Student: The target is a helicase from Embleya.

Target sequence: MPEGPKPKRTREQAWTIAVSAAAAYRARVGNLEVPRGHVETMVAFDGWPEDVRLGVWVTTTRSRRAKLSGQRIAELDVLGMRWT

Starting minibinder sequence: NNDDSPESIAKIKKTLIILVKALGKVLGPLGRDAGIALVKNSKSSKDLKRFVIIGVIVAYNTMSKEEREKIYDFLEKNGMLSSEKSKRLKAAQ

A model of the two together, with the target as the first chain:
Amino acid sequence: MPEGPKPKRTREQAWTIAVSAAAAYRARVGNLEVPRGHVETMVAFDGWPEDVRLGVWVTTTRSRRAKLSGQRIAELDVLGMRWT
Amino acid sequence: NNDDSPESIAKIKKTLIILVKALGKVLGPLGRDAGIALVKNSKSSKDLKRFVIIGVIVAYNTMSKEEREKIYDFLEKNGMLSSEKSKRLKAAQ
């Protein structure tokens, strides 16, 4: 259990944590077809627990493809994100 | 070490390629090959350091205790993971 107050997440850290939750889900389940209500419980880089609303995140991110950088699209392609 | 010099980027890439290969069982062959290509094509030390963080999180949540501790030790030895964060990850298991 980490000690002290929970760290505040920057926007970049939040993206990294969400993508990593997606990676953990894919590794466990074999795909990135996440049920809408699914929450992925995980431990972040710094040892802090996170509950990521991954189903919502995947759906929202897919609909926002046009706003993503090429780098972020490539990360999701590695994970098997279905864009259609 | 936060610069986009070719020497700095090359060192981070070497470490990351080893990390992506170590995660290959979890990523599968297509994911591993795509990850290696992504690392090789990156020109930003910031993005490469973010990939390190993603790799640590993936290892923690998907690999055996013994396997992920080897990854933490490797990254710590190569200056990509602080001793403090390595201890936190090991203690959180």

Tutor: All structures and binding effects here are computed predictions, not measurements.

Student: Binder Arg50, in helix 3, rests on target Thr16 and forms a salt bridge with target Glu75. Does R50K damage the interface?

Tutor: Yes, predicted binding suffers, and the variant cannot be placed reliably. Lysine keeps the charge, so arginine's reach or broad guanidinium group may matter. The starting design remains our reference.

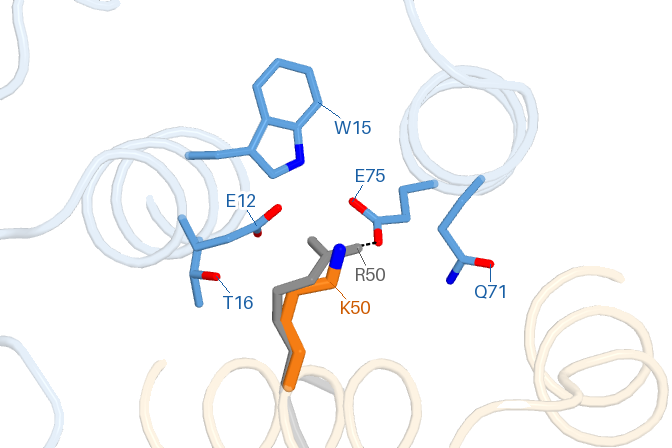
R50K, with the old side chain gray, the new one orange, and target Glu12, Thr16, Glu75 and their neighbors blue. Throughout, dashed lines are the polar contacts of just the one model drawn; a bond that most other predictions lack is treated as absent in the text.

Student: In helix 3, binder Ile53 touches target Thr16 and Phe45, and binder Tyr60 touches target Val43. Does I53L with Y60N retain, exceed or fall short of the reference's binding?

Tutor: It is predicted to exceed it and becomes the reference. Leu53 keeps only Phe45, while Asn60 stays on Val43 and hydrogen-bonds to the target backbone at Val43 and Ala44. Binder Ile57 also gains target Ile17. The added contacts may help, but neither change can be credited alone.

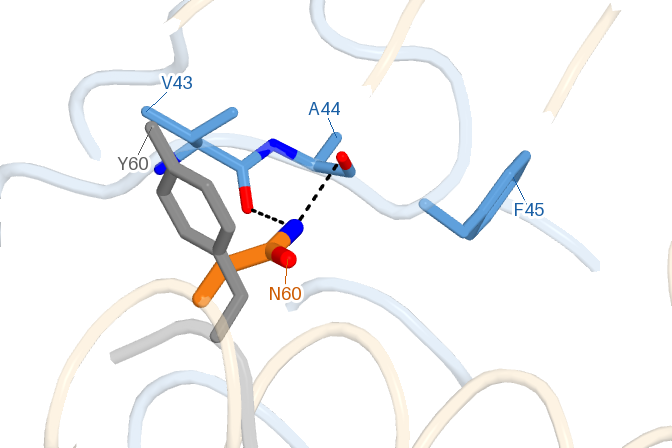
Y60N beside target Val43, Ala44 and Phe45.

Student: Binder Val26 in helix 1 grazes target Ala27, and binder Leu38 in helix 2 lies against target Glu75 and Val78. How do you rate V26F with L38M?

Tutor: Harmful, the prediction says. Phe26 only skims the target, Met38 trades Val78 for target Ala74, and binder Phe51 loses Glu75. Packing along that target helix may be poorer.

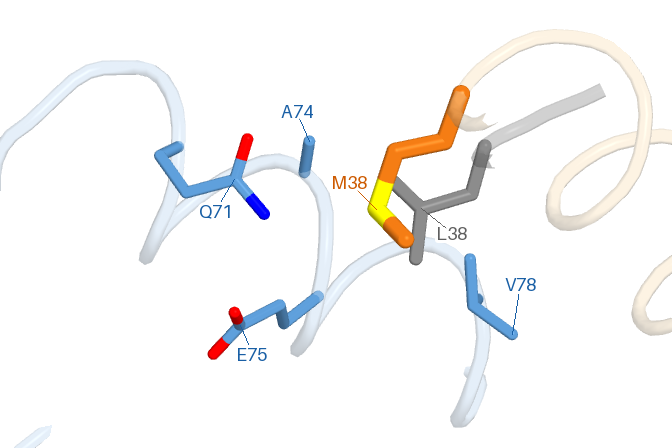
L38M with target Ala74, Glu75 and Val78.

Student: In helix 3, binder Ile54 touches target Ser20, while binder Asn61 touches target Met42 and hydrogen-bonds to the backbone of target Val43. Does I54T with N61Y reduce affinity?

Tutor: Yes, predicted affinity drops sharply, with no dependable bound structure. Threonine offers less nonpolar surface, and tyrosine may be too large to preserve the backbone bond. Either could be responsible.

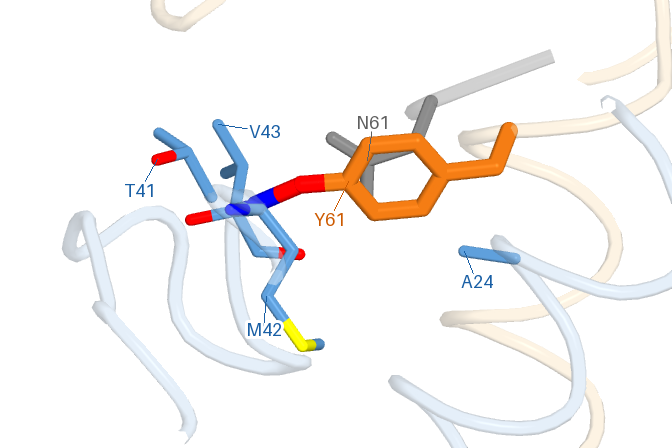
N61Y near target Ala24, Met42 and Val43.

Student: Binder Leu89, in helix 5, brushes the target from Ala44 to Gly47. Does L89F weaken or strengthen the grip?

Tutor: It greatly weakens the modelled grip and leaves the binder's placement uncertain. Perhaps a rigid aromatic ring fits poorly beside this target loop.

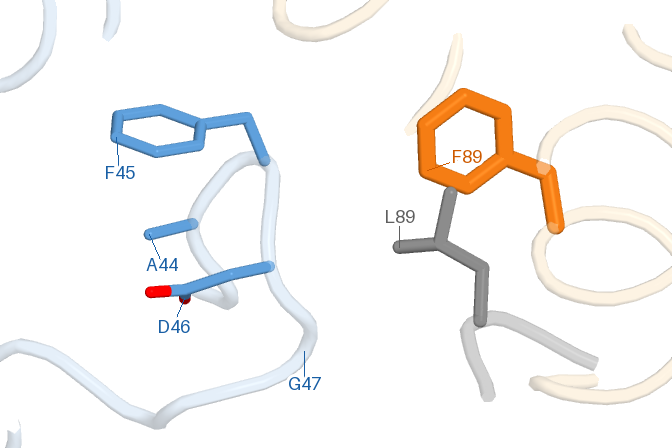
L89F beside target Ala44, Phe45, Asp46 and Gly47.

Student: Does L89H, at that same lightly touching leucine, damage the interface?

Tutor: Yes, binding is expected to suffer, though less than with phenylalanine. His89 contacts target Phe45 and Asp46 and hydrogen-bonds to the Phe45 backbone. However, binder Val56 loses Phe45, and binder Asn60 loses its bond to target Val43. A ring here may disturb the surrounding fit.

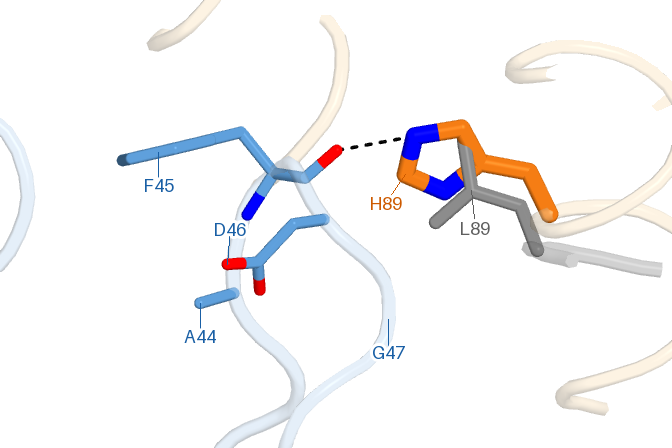
L89H with target Phe45 and Asp46.

Student: Binder Phe51, in helix 3, leans on target Glu75. Does F51L match, beat or trail the reference?

Tutor: It beats it in predicted binding and is carried forward. Leu51 still touches Glu75, while binder Leu38 gains target Ala74, binder Arg50 gains target Trp15, and binder Ser42 hydrogen-bonds to target Gln71. The smaller side chain probably lets its neighbors settle closer.

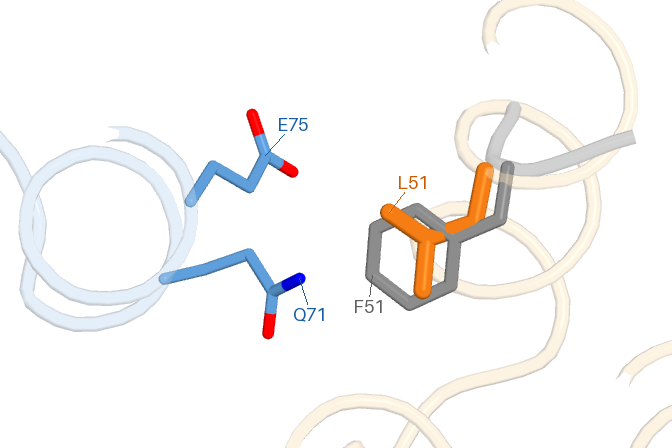
F51L next to target Gln71 and Glu75.

Student: Binder Leu38 now covers target Ala74, Glu75 and Val78, and binder Leu51 meets Glu75. What is your rating of L38A with L51M?

Tutor: Very harmful to computed binding. Both new residues hardly reach the target, and binder Ser42 loses its bond to target Gln71. Alanine is probably too short to cover the patch, though flexible methionine may share the blame.

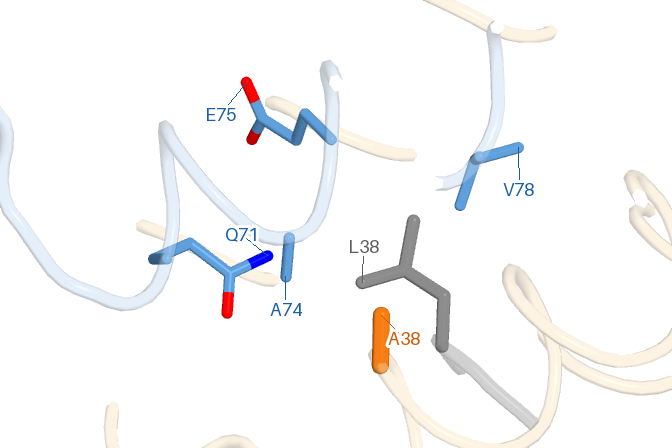
L38A facing target Gln71, Ala74, Glu75 and Val78.

Student: In helix 3, binder Asp47 touches target Gln71, and binder Thr62 just reaches target Ala27. Does D47L with T62V lower affinity?

Tutor: Yes, it lowers predicted affinity. Leu47 keeps Gln71 and Val62 sits against target Ala24 and Ala27, but binder Lys46 loses target Glu12. These contacts do not clearly explain the decline.

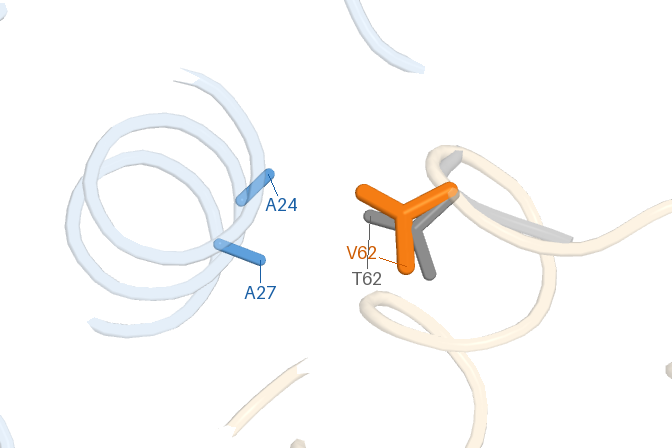
T62V beside target Ala24 and Ala27.

Student: Binder Lys46 in helix 3 touches target Glu12, and binder Leu38 touches target Ala74, Glu75 and Val78. Does L38E with K46E loosen or tighten the grip?

Tutor: It loosens the predicted grip severely, and no trustworthy arrangement emerges. Each change puts a negative charge beside a target glutamate, so repulsion is a likely cause, along with lost leucine packing.

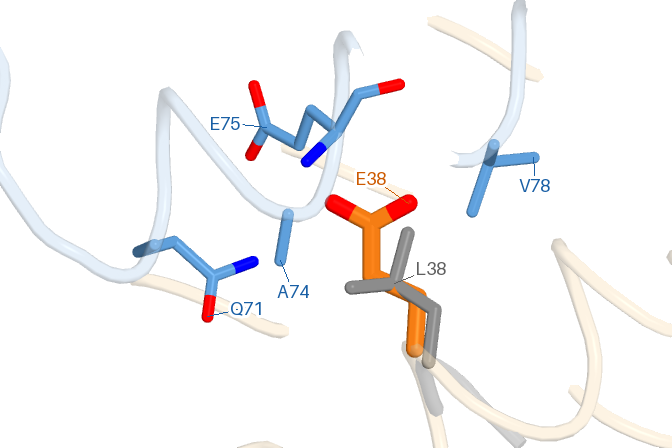
L38E, laid onto the reference's pose, with target Ala74, Glu75 and Val78.

Student: Binder Leu51 rests against target Glu75. Would L51H damage the interface?

Tutor: Yes, modelled binding suffers badly. His51 hydrogen-bonds to target Gln71 and Glu75, but binder Ser42 loses its bond to Gln71. The new bonds may not repay the cost of taking polar groups out of water, and leucine seems to fit better than either ring tried here.

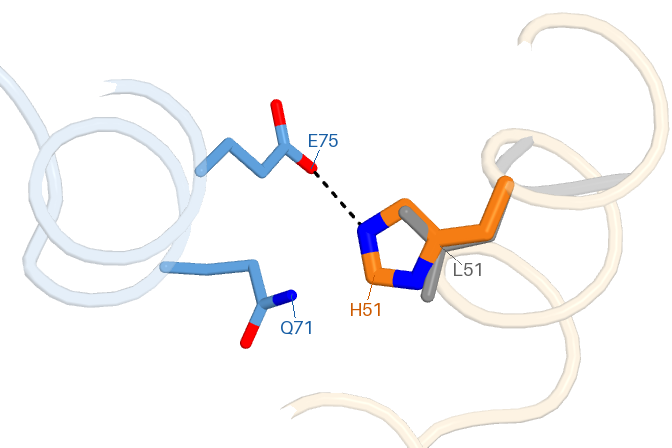
L51H with target Gln71 and Glu75.

Student: Binder Asp47 touches target Gln71, while binder Arg50 forms salt bridges with target Glu12 and Glu75 and lies on target Trp15 and Thr16. Does D47Y with R50Q retain, exceed or fall short of the reference's binding?

Tutor: It falls far short in the prediction. Tyr47 gains a hydrogen bond to Glu75, but Gln50 only hydrogen-bonds to Thr16, and binder Ser42, Lys46 and Leu51 lose contacts. The missing salt bridges probably matter, though tyrosine's bulk could contribute.

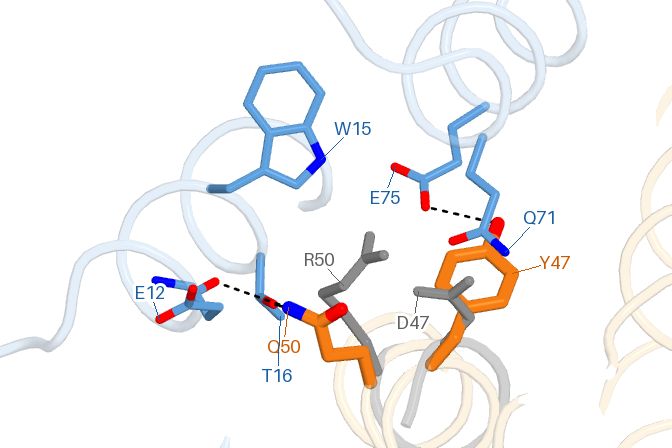
R50Q and D47Y among target Glu12, Thr16, Gln71 and Glu75.

Student: With binder Arg50 now bridging target Glu12 and Glu75, does R50K reduce this reference's affinity?

Tutor: Yes, computed affinity falls steeply. Lys50 keeps the salt bridges but loses target Trp15 and sits near the positive charge of target Arg72. As in the starting design, charge alone seems insufficient. Arginine's flat, spread-out charged group may suit the site better.

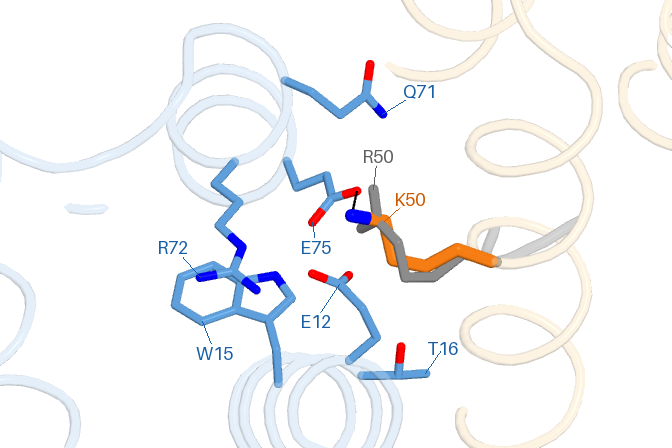
R50K with target Glu12, Trp15, Arg72 and Glu75.

Student: Binder Lys46 touches target Glu12, and binder Ile54 sits on target Val19 and Ser20. Does K46N with I54L weaken or strengthen the hold?

Tutor: It is predicted to weaken it greatly, with no reliable complex to inspect. Asparagine removes a positive charge near Glu12, and leucine branches differently from isoleucine. Either might spoil the fit.

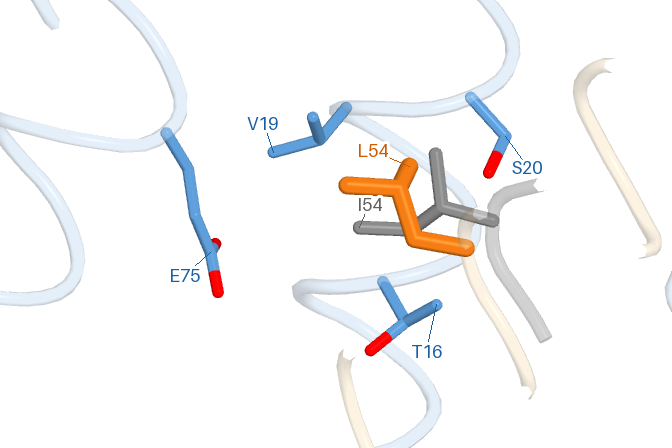
I54L near target Thr16, Val19 and Ser20.

Student: Binder Asn61 touches target Met42 and bonds to the backbone of target Val43. Does N61M harm the interface?

Tutor: Yes, expected binding suffers heavily. Met61 contacts target Ala24, Glu40 and Met42, but the backbone bond is gone, as is binder Asn60's bond to target Ala44. Extra packing apparently cannot replace that polar anchor.

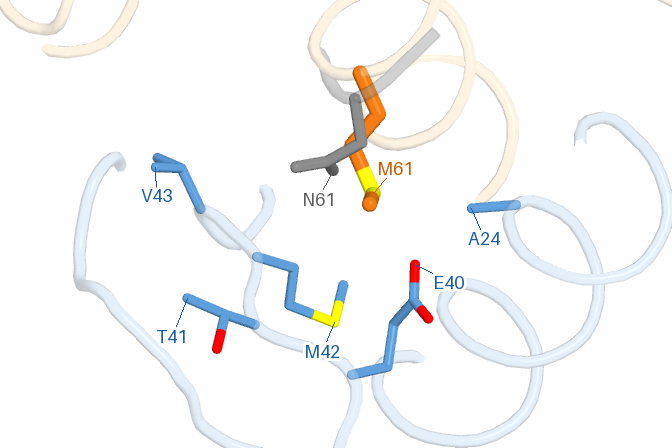
N61M among target Ala24, Glu40, Met42 and Val43.

Student: Binder Asn60 touches target Val43 and bonds to the target backbone at Val43 and Ala44. Does N60H equal, surpass or trail the reference?

Tutor: It surpasses it in predicted binding and becomes the reference. His60 stays against Val43 without those hydrogen bonds. Binder Leu89 gains target Phe45, while binder Ala92 loses target Gly47. The bonds from position 60 thus seem dispensable, although the contacts leave the gain largely unexplained.

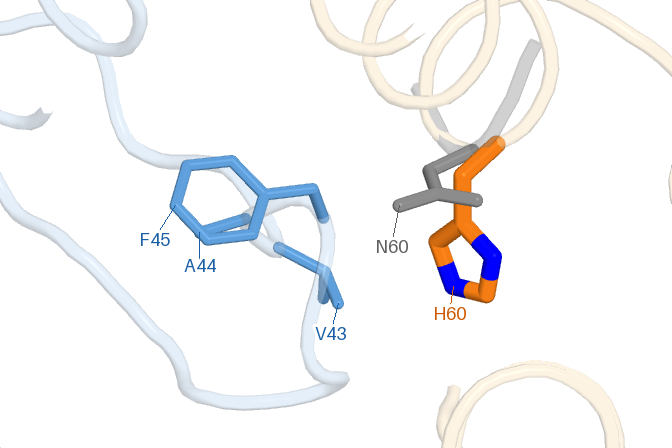
N60H beside target Val43, Ala44 and Phe45.

Student: Binder Leu30 in helix 2 has no lasting target contact, and binder Lys85 in helix 5 grazes target Phe45. How would you rate L30E with K85N?

Tutor: Beneficial, by prediction, and both changes are kept. Asn85 and binder Arg88 now meet target Asp46, while Glu30 still makes no stable contact. A closer fit to the target loop may be the reason, but an indirect effect of Glu30 is also possible.

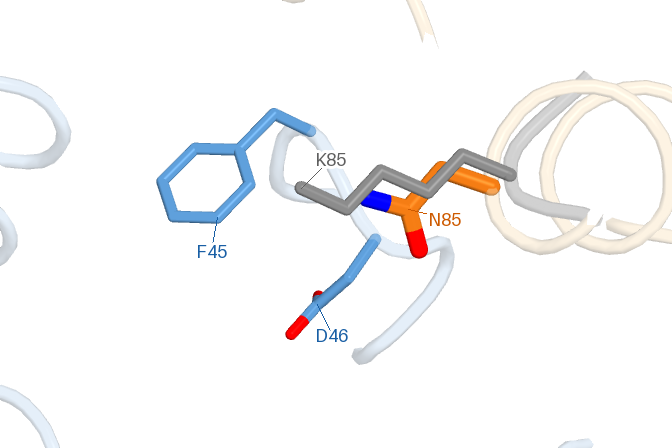
K85N with target Phe45 and Asp46.

Student: Binder Leu53 and Val56, in helix 3, both press on target Phe45. Does L53I with V56T reduce affinity?

Tutor: No, predicted affinity stays about the same, and the reference is unchanged. Ile53 touches target Thr16 and Phe45, while Thr56 has no persistent contact. Binder Lys46 loses a salt bridge to target Glu12, and binder Arg50 loses Thr16. The gain and losses may roughly cancel.

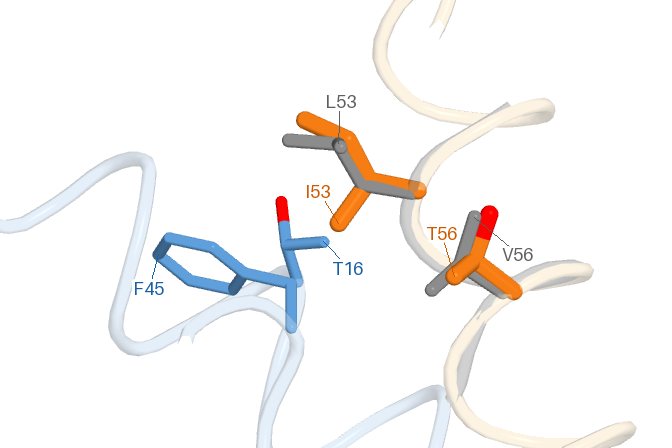
L53I and V56T with target Thr16 and Phase45.

Student: Which design is best overall?

Tutor: The one carrying L30E, F51L, I53L, Y60H and K85N. Its predicted binding is far better than the starting design's, and its interface is modelled with confidence.

Final sequence: NNDDSPESIAKIKKTLIILVKALGKVLGPEGRDAGIALVKNSKSSKDLKRLVLIGVIVAHNTMSKEEREKIYDFLEKNGMLSSENSKRLKAAQ

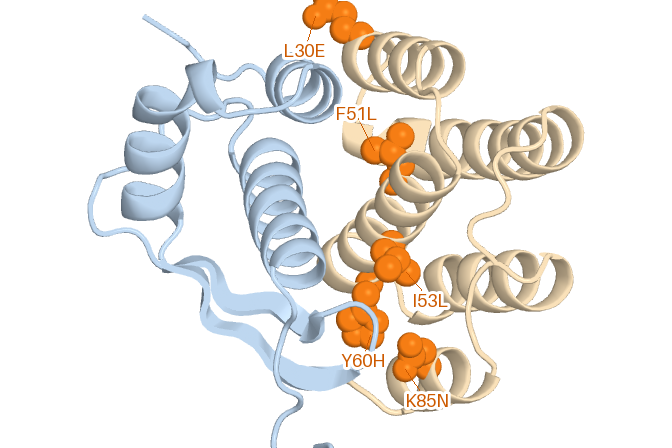
The whole final complex, with the target pale blue, the binder pale orange and side chains that differ from the start as orange spheres.

Student: What does this target want from a binder?

Tutor: The predictions favor an interface carried by binder helix 3. Facing target Glu12 and Glu75, they favor arginine at binder position 50, with Lys46 alongside. Binder leucines at 38 and 51 suit the target helix around Glu75 and leave binder Ser42 bonded to target Gln71.

Nonpolar binder residues fill the middle: Ile54 meets target Thr16 and Val19, while binder Leu53, Val56 and Ile57 gather around target Phe45. Along the target strand, binder position 61 favors asparagine for its backbone hydrogen bond, and position 60 favors histidine over asparagine. Binder Asn85, Arg88 and Leu89 cover the target loop at Phe45 and Asp46.

The predictions argue against lysine at binder position 50, rings at 51 or 89, and methionine at 61. Less certainly, since these came in pairs, they discourage shrinking Leu38, replacing Ile54, or putting acids at 38 and 46. Added hydrogen bonds appear to be a poor trade when they cost neighboring contacts.